Side-chain swaps in a minibinder against a DUF2007 domain-containing protein

The target is a DUF2007 domain-containing protein from Gammaproteobacteria.

Target sequence: MELVYTHPSHLVVAQARHALERLAIPCVVHNEYAAGAAGELAPIDTWPELWVTRSRDAERARLAIERAQAAIEEADWRCPRCASESPATFEFCWHCGQGRSGG

Starting binder sequence: RSMAERMRDYPPEMRDLFSRFLRAFRAGDPAYHAEIRELMKQLYAVFGEEFEEFVRELVRERNQ

Computed backbone of the complex, before any changes:
Amino acid sequence: MELVYTHPSHLVVAQARHALERLAIPCVVHNEYAAGAAGELAPIDTWPELWVTRSRDAERARLAIERAQAAIEEADWRCPRCASESPATFEFCWHCGQGRSGG
Amino acid sequence: RSMAERMRDYPPEMRDLFSRFLRAFRAGDPAYHAEIRELMKQLYAVFGEEFEEFVRELVRERNQ
């Protein structure tokens, strides 16, 4: 096993785990929910940790996490049908349902 | 398990984000569009394609 990501917010670590699951990379989270109360950050020595079960996956796991975080920061796209803006991670317009690229 | 059922296993902060999204989405007021986009980014970050599919179904239901 190899540690590939940690963050004081369990929500951010859950995002990273989802990115690995989309690539079918086996992974586990340690110290999940160590913070306790809603909205709190965990102490540094108890931060949620995302581990890949196979060390050979570690580099591609780190890249996948970086790409997923960058994709969230990508510009919203404008719907060709209704002009509403949708997050870059969505393949359809949240307002009218039109597919992003004609699809 | 549905997304509503999965929410029971998550911290109150996440449940609050989900509730805020639904209220803003259902209000139909353009003043909420920026908040809706930000909430969708946060919820997608945790639930991924499951949340995207949930939103797709919400849009289909509204358009009927």
């Amino acid at each position: 096993m190899e540690l590939v990501y940690t963050h004081p917010s369990h929500l951010v670590v859950a995002q990273a785990r989802h990115a690995l699951e989309r690539l079918a990379i086996p992974c586990v989270v340690h110290n999940e929910y160590a913070a306790g109360a809603a909205g709190e950050l965990a102490p540094i020595d108890t931060w949620p940790e995302l581990w890949v079960t196979r060390s050979r996956d570690a580099e591609r796991a780190r890249l996948a996490i970086e790409r997923a975080q960058a994709a969230i920061e990508e510009a919203d796209w404008r719907c060709p049908r209704c002009a509403s803006e949708s997050p870059a991670t969505f393949e359809f317009c949240w307002h009218c349902g039109q597919g992003r690229s004609g699809g | 398990r549905s997304m509503a059922e999965r929410m029971r296993d998550y911290p109150p902060e996440m449940r609050d984000l989900f509730s805020r999204f639904l209220r803003a989405f259902r209000a139909g007021d353009p003043a909420y569009h920026a908040e809706i986009r930000e909430l969708m980014k946060q919820l997608y970050a945790v639930f991924g394609e499951e949340f995207e599919e949930f939103v797709r179904e919400l849009v289909r239901e509204r358009n009927q």

All structures described here are models of the target with the binder, and every binding outcome is predicted from them rather than measured.

Round 1 makes the swap A45G in helix 3 of the binder, where Ala45 rests against target Gln15. Predicted affinity increases, and this variant becomes the current lead. Gly45 only grazes target Gln15, His18 and Ile72, but the backbones of binder Gln42 and Val46 now hydrogen bond to target Gln15 and His18, respectively, while Val46 leaves target Leu11. Removing the methyl group may let this stretch of backbone settle closer to the target helix.

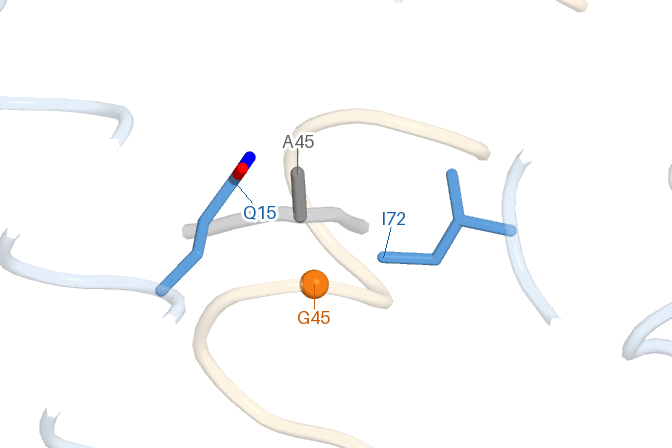
The A45G swap near target Gln15 and Ile72, with the old side chain in gray, the new residue in orange and target residues in blue. These views use one predicted model apiece and draw its polar contacts as dashes; the text goes by what most predictions agree on, which may be fewer bonds.

Round 2 tests K41H, also in helix 3. Binder Lys41 forms a salt bridge with target Asp76 and lies against target Pro87. The variant underperforms the current lead in silico and is dropped. His41 still meets Pro87 but offers Asp76 only a hydrogen bond, and among other shifts binder Tyr44 loses target Phe90. A shorter, mostly neutral histidine is probably a poorer partner for the carboxylate.

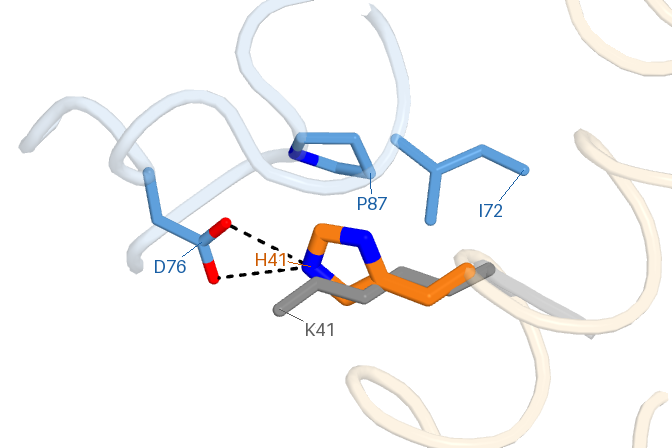
K41H shown with target Ile72, Asp76 and Pro87.

Round 3 combines R37A and V59T. Binder Arg37, in helix 3, makes a salt bridge to target Asp76 and touches target Glu85, while Val59, in helix 4, leans on target Trp94. Predicted affinity decreases, so neither swap is kept. Ala37 scarcely reaches the target, whereas Thr59 contacts target Trp94 and Cys96 and hydrogen bonds to the Trp94 backbone. The lost pairing with Asp76 may outweigh the gains, which include a salt bridge from binder Glu49 to target Arg22, but the swaps cannot be judged separately.

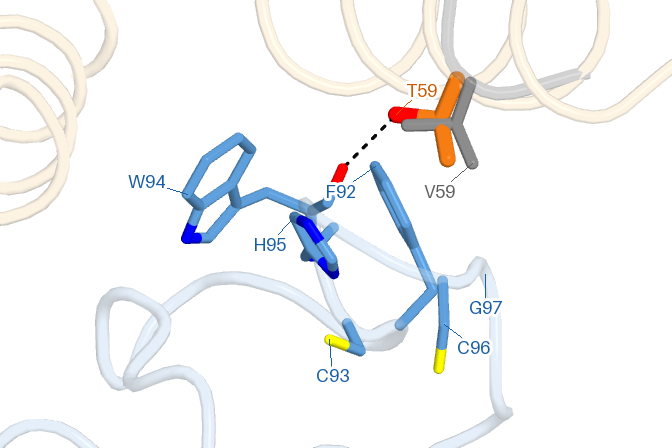
V59T beside the target segment from Phe92 to Gly97.

In round 4, F25N replaces a phenylalanine of binder helix 2 that sits against target Trp94. Predicted affinity decreases sharply, and the lead stands. The variant cannot be placed reliably on the target, leaving no contacts to interpret. A small polar amide is presumably a poor substitute for a large nonpolar ring beside the indole.

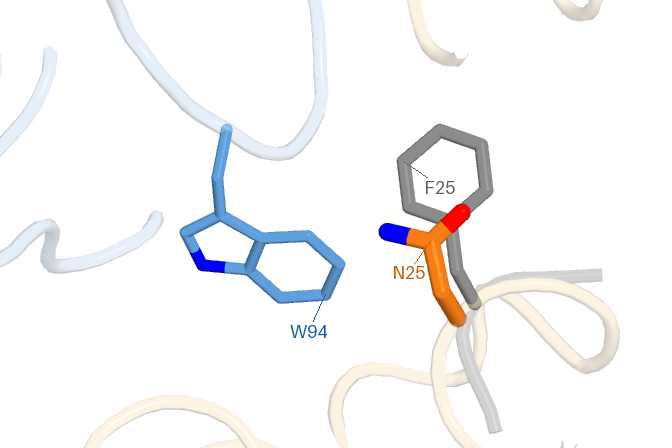
F25N shown with target Trp94.

Round 5 tries F25L at the same contact between binder Phe25 and target Trp94. This variant underperforms in silico, though less severely than the asparagine version, and Phe25 stays. Leu25 still touches Trp94. Together, the two swaps suggest that nonpolar character does part of the job and that the size or flat face of the ring adds to it.

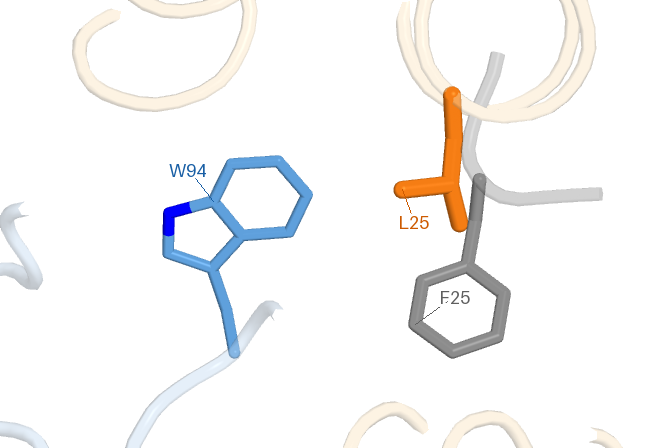
F25L shown with target Trp94.

Round 6 pairs M40A with R62Y. Binder Met40, in helix 3, lies against target Pro87, Phe90 and Trp94, and Arg62, in helix 4, hydrogen bonds to the target backbone at Trp94 and His95. The pair lowers predicted affinity and is discarded. Ala40 reaches only Phe90, and Tyr62 makes no lasting contact with the target. Either an underfilled hydrophobic patch or the missing arginine hydrogen bonds could be responsible.

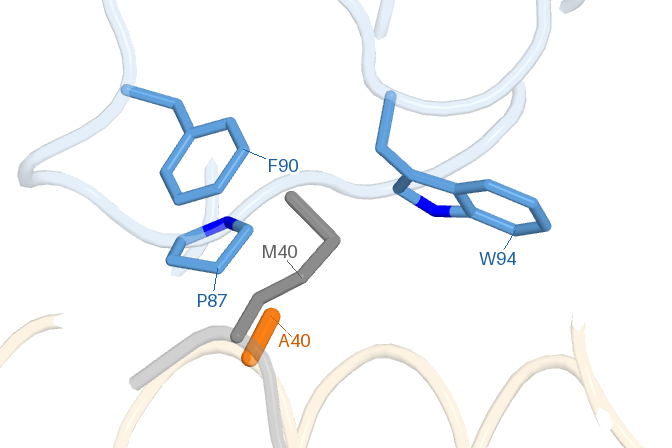
M40A among target Pro87, Phe90 and Trp94.

Round 7 introduces A24L and H33D. Binder Ala24, in helix 2, has no consistent target contact, and His33, in helix 3, touches target Trp94. Predicted affinity is essentially unchanged, and the current lead is retained. Leu24 stays clear of the target, while Asp33 still meets Trp94. Both positions appear tolerant, unless opposing effects happen to cancel.

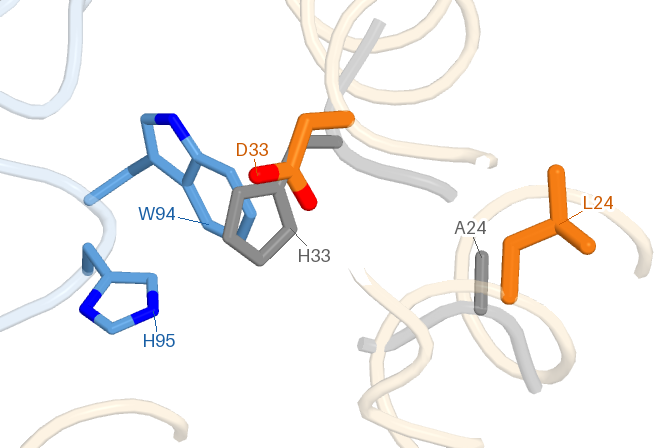
H33D and A24L, with target Trp94 and His95.

The swaps in round 8 are I36S and E49H. Binder Ile36 presses on target Trp94 from helix 3, and Glu49, in helix 4, just brushes target Arg22. The variant underperforms by a wide margin in silico and is set aside. No dependable binding arrangement emerges. Loss of nonpolar bulk beside Trp94 seems the likelier cause, given how marginal the Glu49 contact is, although neither swap is tested alone.

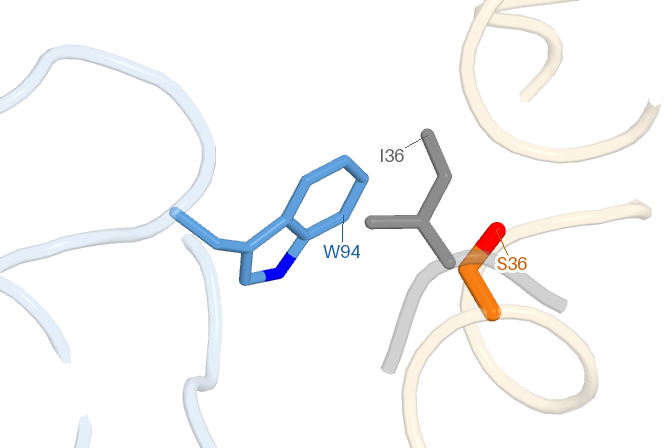
I36S next to target Trp94.

Round 9 examines E52W in helix 4. Binder Glu52 lies along target Phe90 and Phe92 and hydrogen bonds to the backbone of target Glu91. Predicted affinity decreases, and the glutamate is kept. Trp52 spreads over the target from Thr89 to Phe92 and bonds to the Thr89 backbone instead. Binder Tyr44 loses target Phe90, and binder Arg62 loses its bond to target Trp94. The bulky indole may unsettle the fit along this loop, even though it touches more of it.

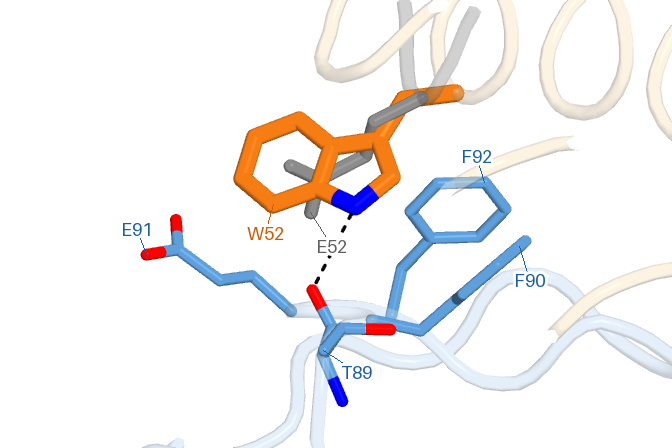
E52W along target Thr89, Phe90, Glu91 and Phe92.

Round 10 brings together L17V and M40L. Binder Leu17, in helix 2, contacts target Leu11, and Met40 contacts target Pro87, Phe90 and Trp94. Predicted affinity increases greatly, and both swaps pass into the current lead. Leu40 keeps the same partners, Val17 only skims Leu11, and binder Arg62 gives up its hydrogen bond to the Trp94 backbone, so the contacts alone do not explain the gain. Leucine may fill the patch with less flexibility than methionine, or valine may relieve crowding near Leu11, but neither can be given the credit.

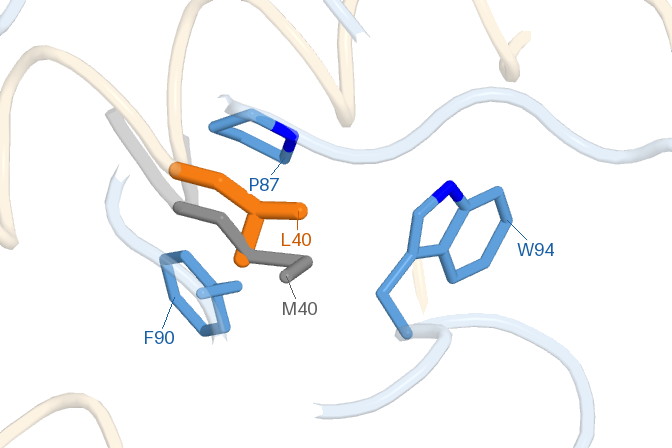
M40L among target Pro87, Phe90 and Trp94.

With E52Y, round 11 returns to the binder glutamate that contacts target Phe90, Phe92 and the Glu91 backbone. A large decrease in predicted affinity follows, and the swap is rejected. Tyr52 preserves those contacts, hydrogen bond included. Elsewhere, binder Glu13 gains target His10, while binder Gln42 and Val59 lose target Leu11 and Cys96, respectively. These shifts do not readily account for so large a drop. Both aromatic replacements add bulk and remove a negative charge, and either change could matter.

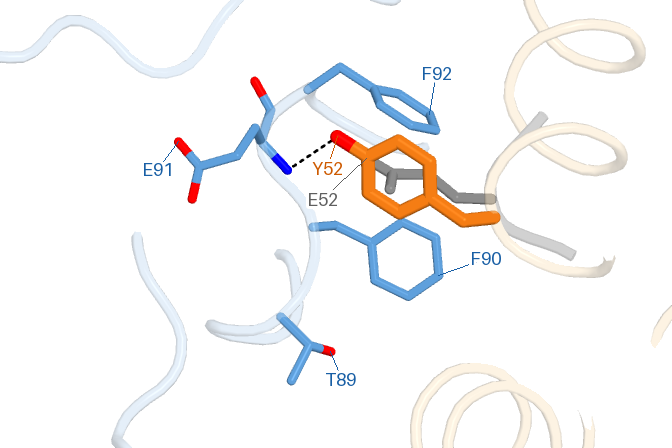
E52Y along target Thr89, Phe90, Glu91 and Phe92.

Round 12 applies F51H to a ring in binder helix 4 that rests on target Phe90. In silico, the variant falls far below the current lead, which keeps Phe51. His51 hardly meets Phe90, and binder Val59 comes away from target Trp94. The smaller, more polar imidazole probably cannot sustain the hydrophobic packing that phenylalanine provides.

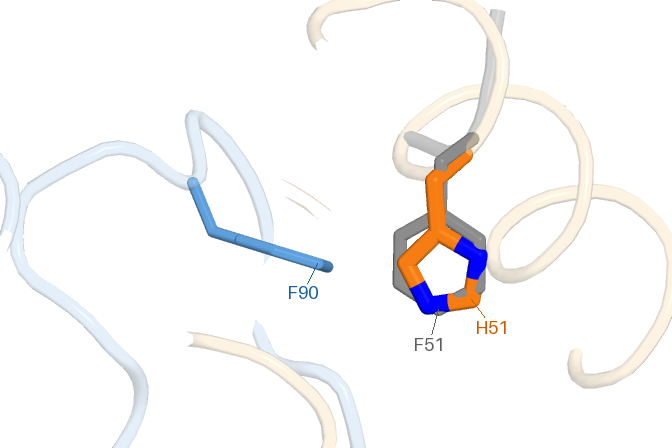
F51H next to target Phe90.

Round 13 makes I36W and R62S. Binder Ile36 touches target Trp94, and Arg62 hydrogen bonds to the backbone of target His95. Predicted affinity decreases steeply, and neither swap is carried forward. The modeled complex is too uncertain to show contacts. Taken with round 8, the result suggests that position 36 suits a medium-sized nonpolar residue, although a second swap clouds each comparison.

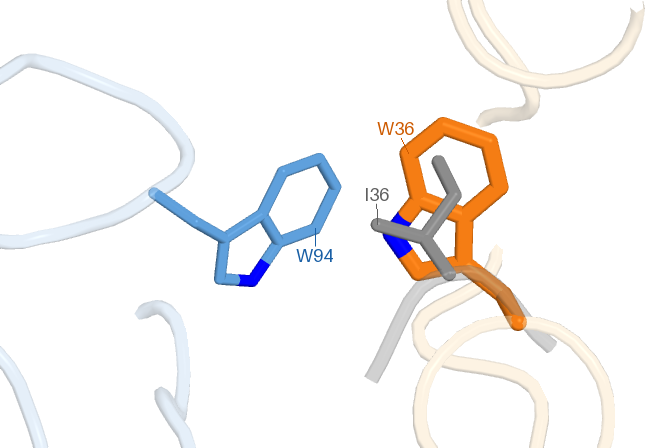
I36W next to target Trp94.

In round 14, V17A shortens a side chain of binder helix 2 that makes only glancing contact with target Leu11. The variant underperforms in silico, so Val17 remains. Ala17 has no persistent target contact. Either that light touch is useful, or the valine helps support the binder's own fold.

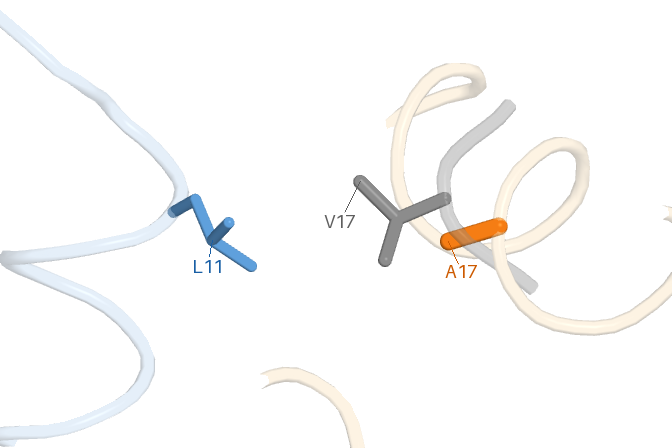
V17A near target Leu11.

Round 15 tests L40F, at the binder position facing target Pro87, Phe90 and Trp94. Predicted affinity drops a long way, and the lead keeps its leucine. No trustworthy placement of the binder is found. Although the neighboring target residues include aromatic rings, the space between them may be too tight for a rigid phenyl group.

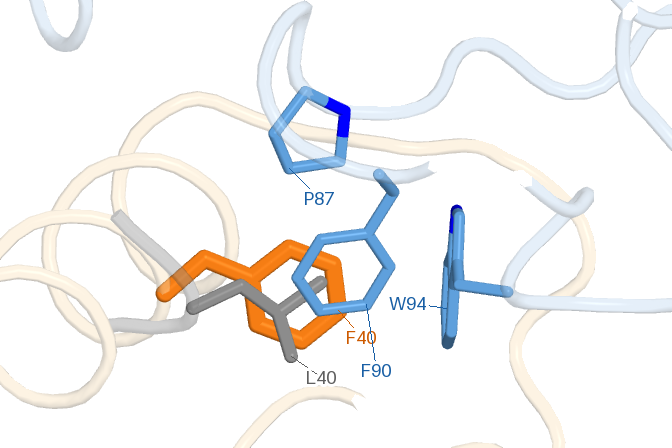
L40F among target Pro87, Phe90 and Trp94.

Round 16 couples Y44F with V59P. Binder Tyr44, in helix 3, covers target Thr89 and Phe90, and Val59 sits against target Trp94 and Cys96. The pair underperforms heavily in silico and is dropped, with no well-defined complex to inspect. Proline lacks the amide hydrogen needed for helical hydrogen bonding and may distort helix 4, but a cost from removing the tyrosine hydroxyl cannot be excluded.

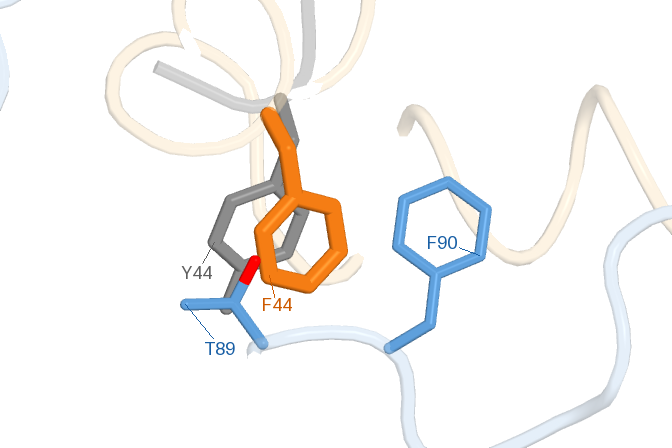
Y44F beside target Thr89 and Phe90.

Round 17 makes M14V in helix 2, where binder Met14 contacts target Leu11. The variant outperforms the current lead in silico and replaces it. Val14 maintains the contact, and binder Glu13 now joins it against Leu11, while binder Pro11 loses target Tyr33. A compact nonpolar side chain may allow this end of the helix to fit more closely around Leu11.

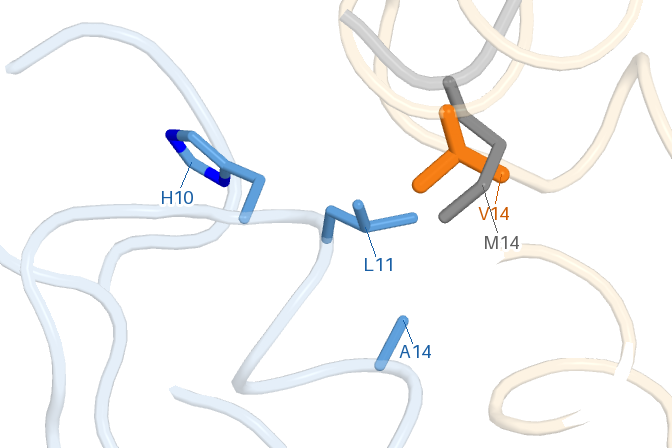
M14V with target His10, Leu11 and Ala14.

Round 18 introduces P12G in binder helix 2 and E50P in helix 4, at positions that make no regular contact with the target. Predicted affinity holds about level, and the lead is unchanged. Neither new residue engages the target. Binder Pro11 regains target Tyr33, binder Val46 shifts from target Gln15 to Leu11, and binder Glu13 leaves Leu11. These peripheral exchanges appear to be minor or to offset one another.

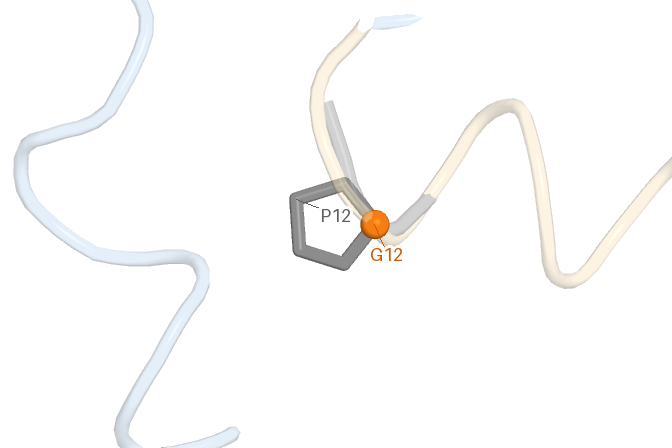
P12G, with no target residue near enough to be drawn.

Round 19 combines F25N and L40N. Binder Phe25 contacts target Trp94, and Leu40 contacts target Pro87, Phe90 and Trp94. Predicted affinity decreases strongly, and both swaps are rejected. Asn25 only just reaches Trp94, while Asn40 retains Pro87 and Phe90 but loses the tryptophan. Stripping nonpolar cover from the indole is the likely cause. Because F25N alone is very costly in round 4, the share due to L40N is unclear.

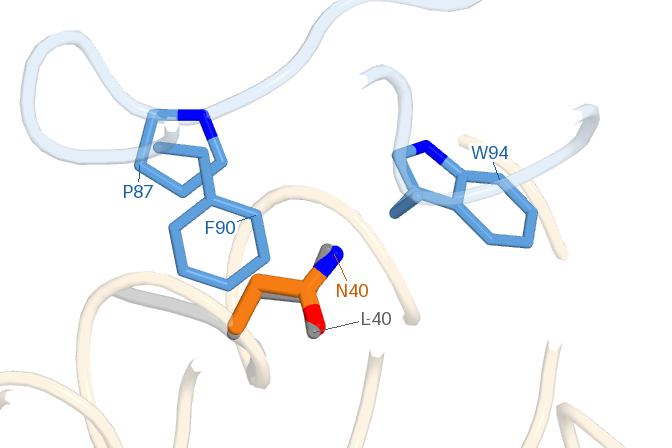
L40N among target Pro87, Phe90 and Trp94.

The best design overall is the lead from round 17, carrying M14V, L17V, M40L and A45G. It far outperforms the starting binder in silico, and its interface is modeled with confidence.

Final binder sequence: RSMAERMRDYPPEVRDVFSRFLRAFRAGDPAYHAEIRELLKQLYGVFGEEFEEFVRELVRERNQ

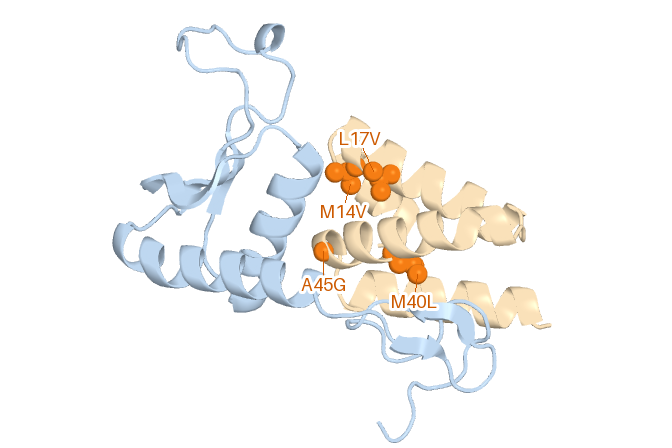
The whole final complex, with the target in pale blue, the binder in pale orange and side chains that differ from the start as orange spheres.

The predictions favor a binder that covers target Pro87, Phe90, Phe92 and Trp94 with closely fitted, mostly nonpolar side chains. Single swaps support phenylalanine at binder positions 25 and 51, and leucine over phenylalanine at 40. Paired swaps suggest, less firmly, keeping binder Ile36, Tyr44 and Val59. Around this patch, the models favor positive charge facing target Asp76, from binder Lys41 and probably Arg37, and glutamate over an aromatic residue at binder position 52, next to the backbone of target Glu91.

Against the target helix bearing Leu11, Gln15 and His18, the predictions favor compact binder residues: glycine at 45, valine at 14, and valine rather than alanine at 17. Binder positions 12, 24, 33 and 50 appear more permissive for the swaps tried. The changes to avoid, as modeled, are polar or undersized replacements for the hydrophobic residues facing target Phe90 and Trp94, aromatic bulk at binder positions 40 and 52 and perhaps 36, loss of the salt bridges to target Asp76, and probably proline at binder position 59.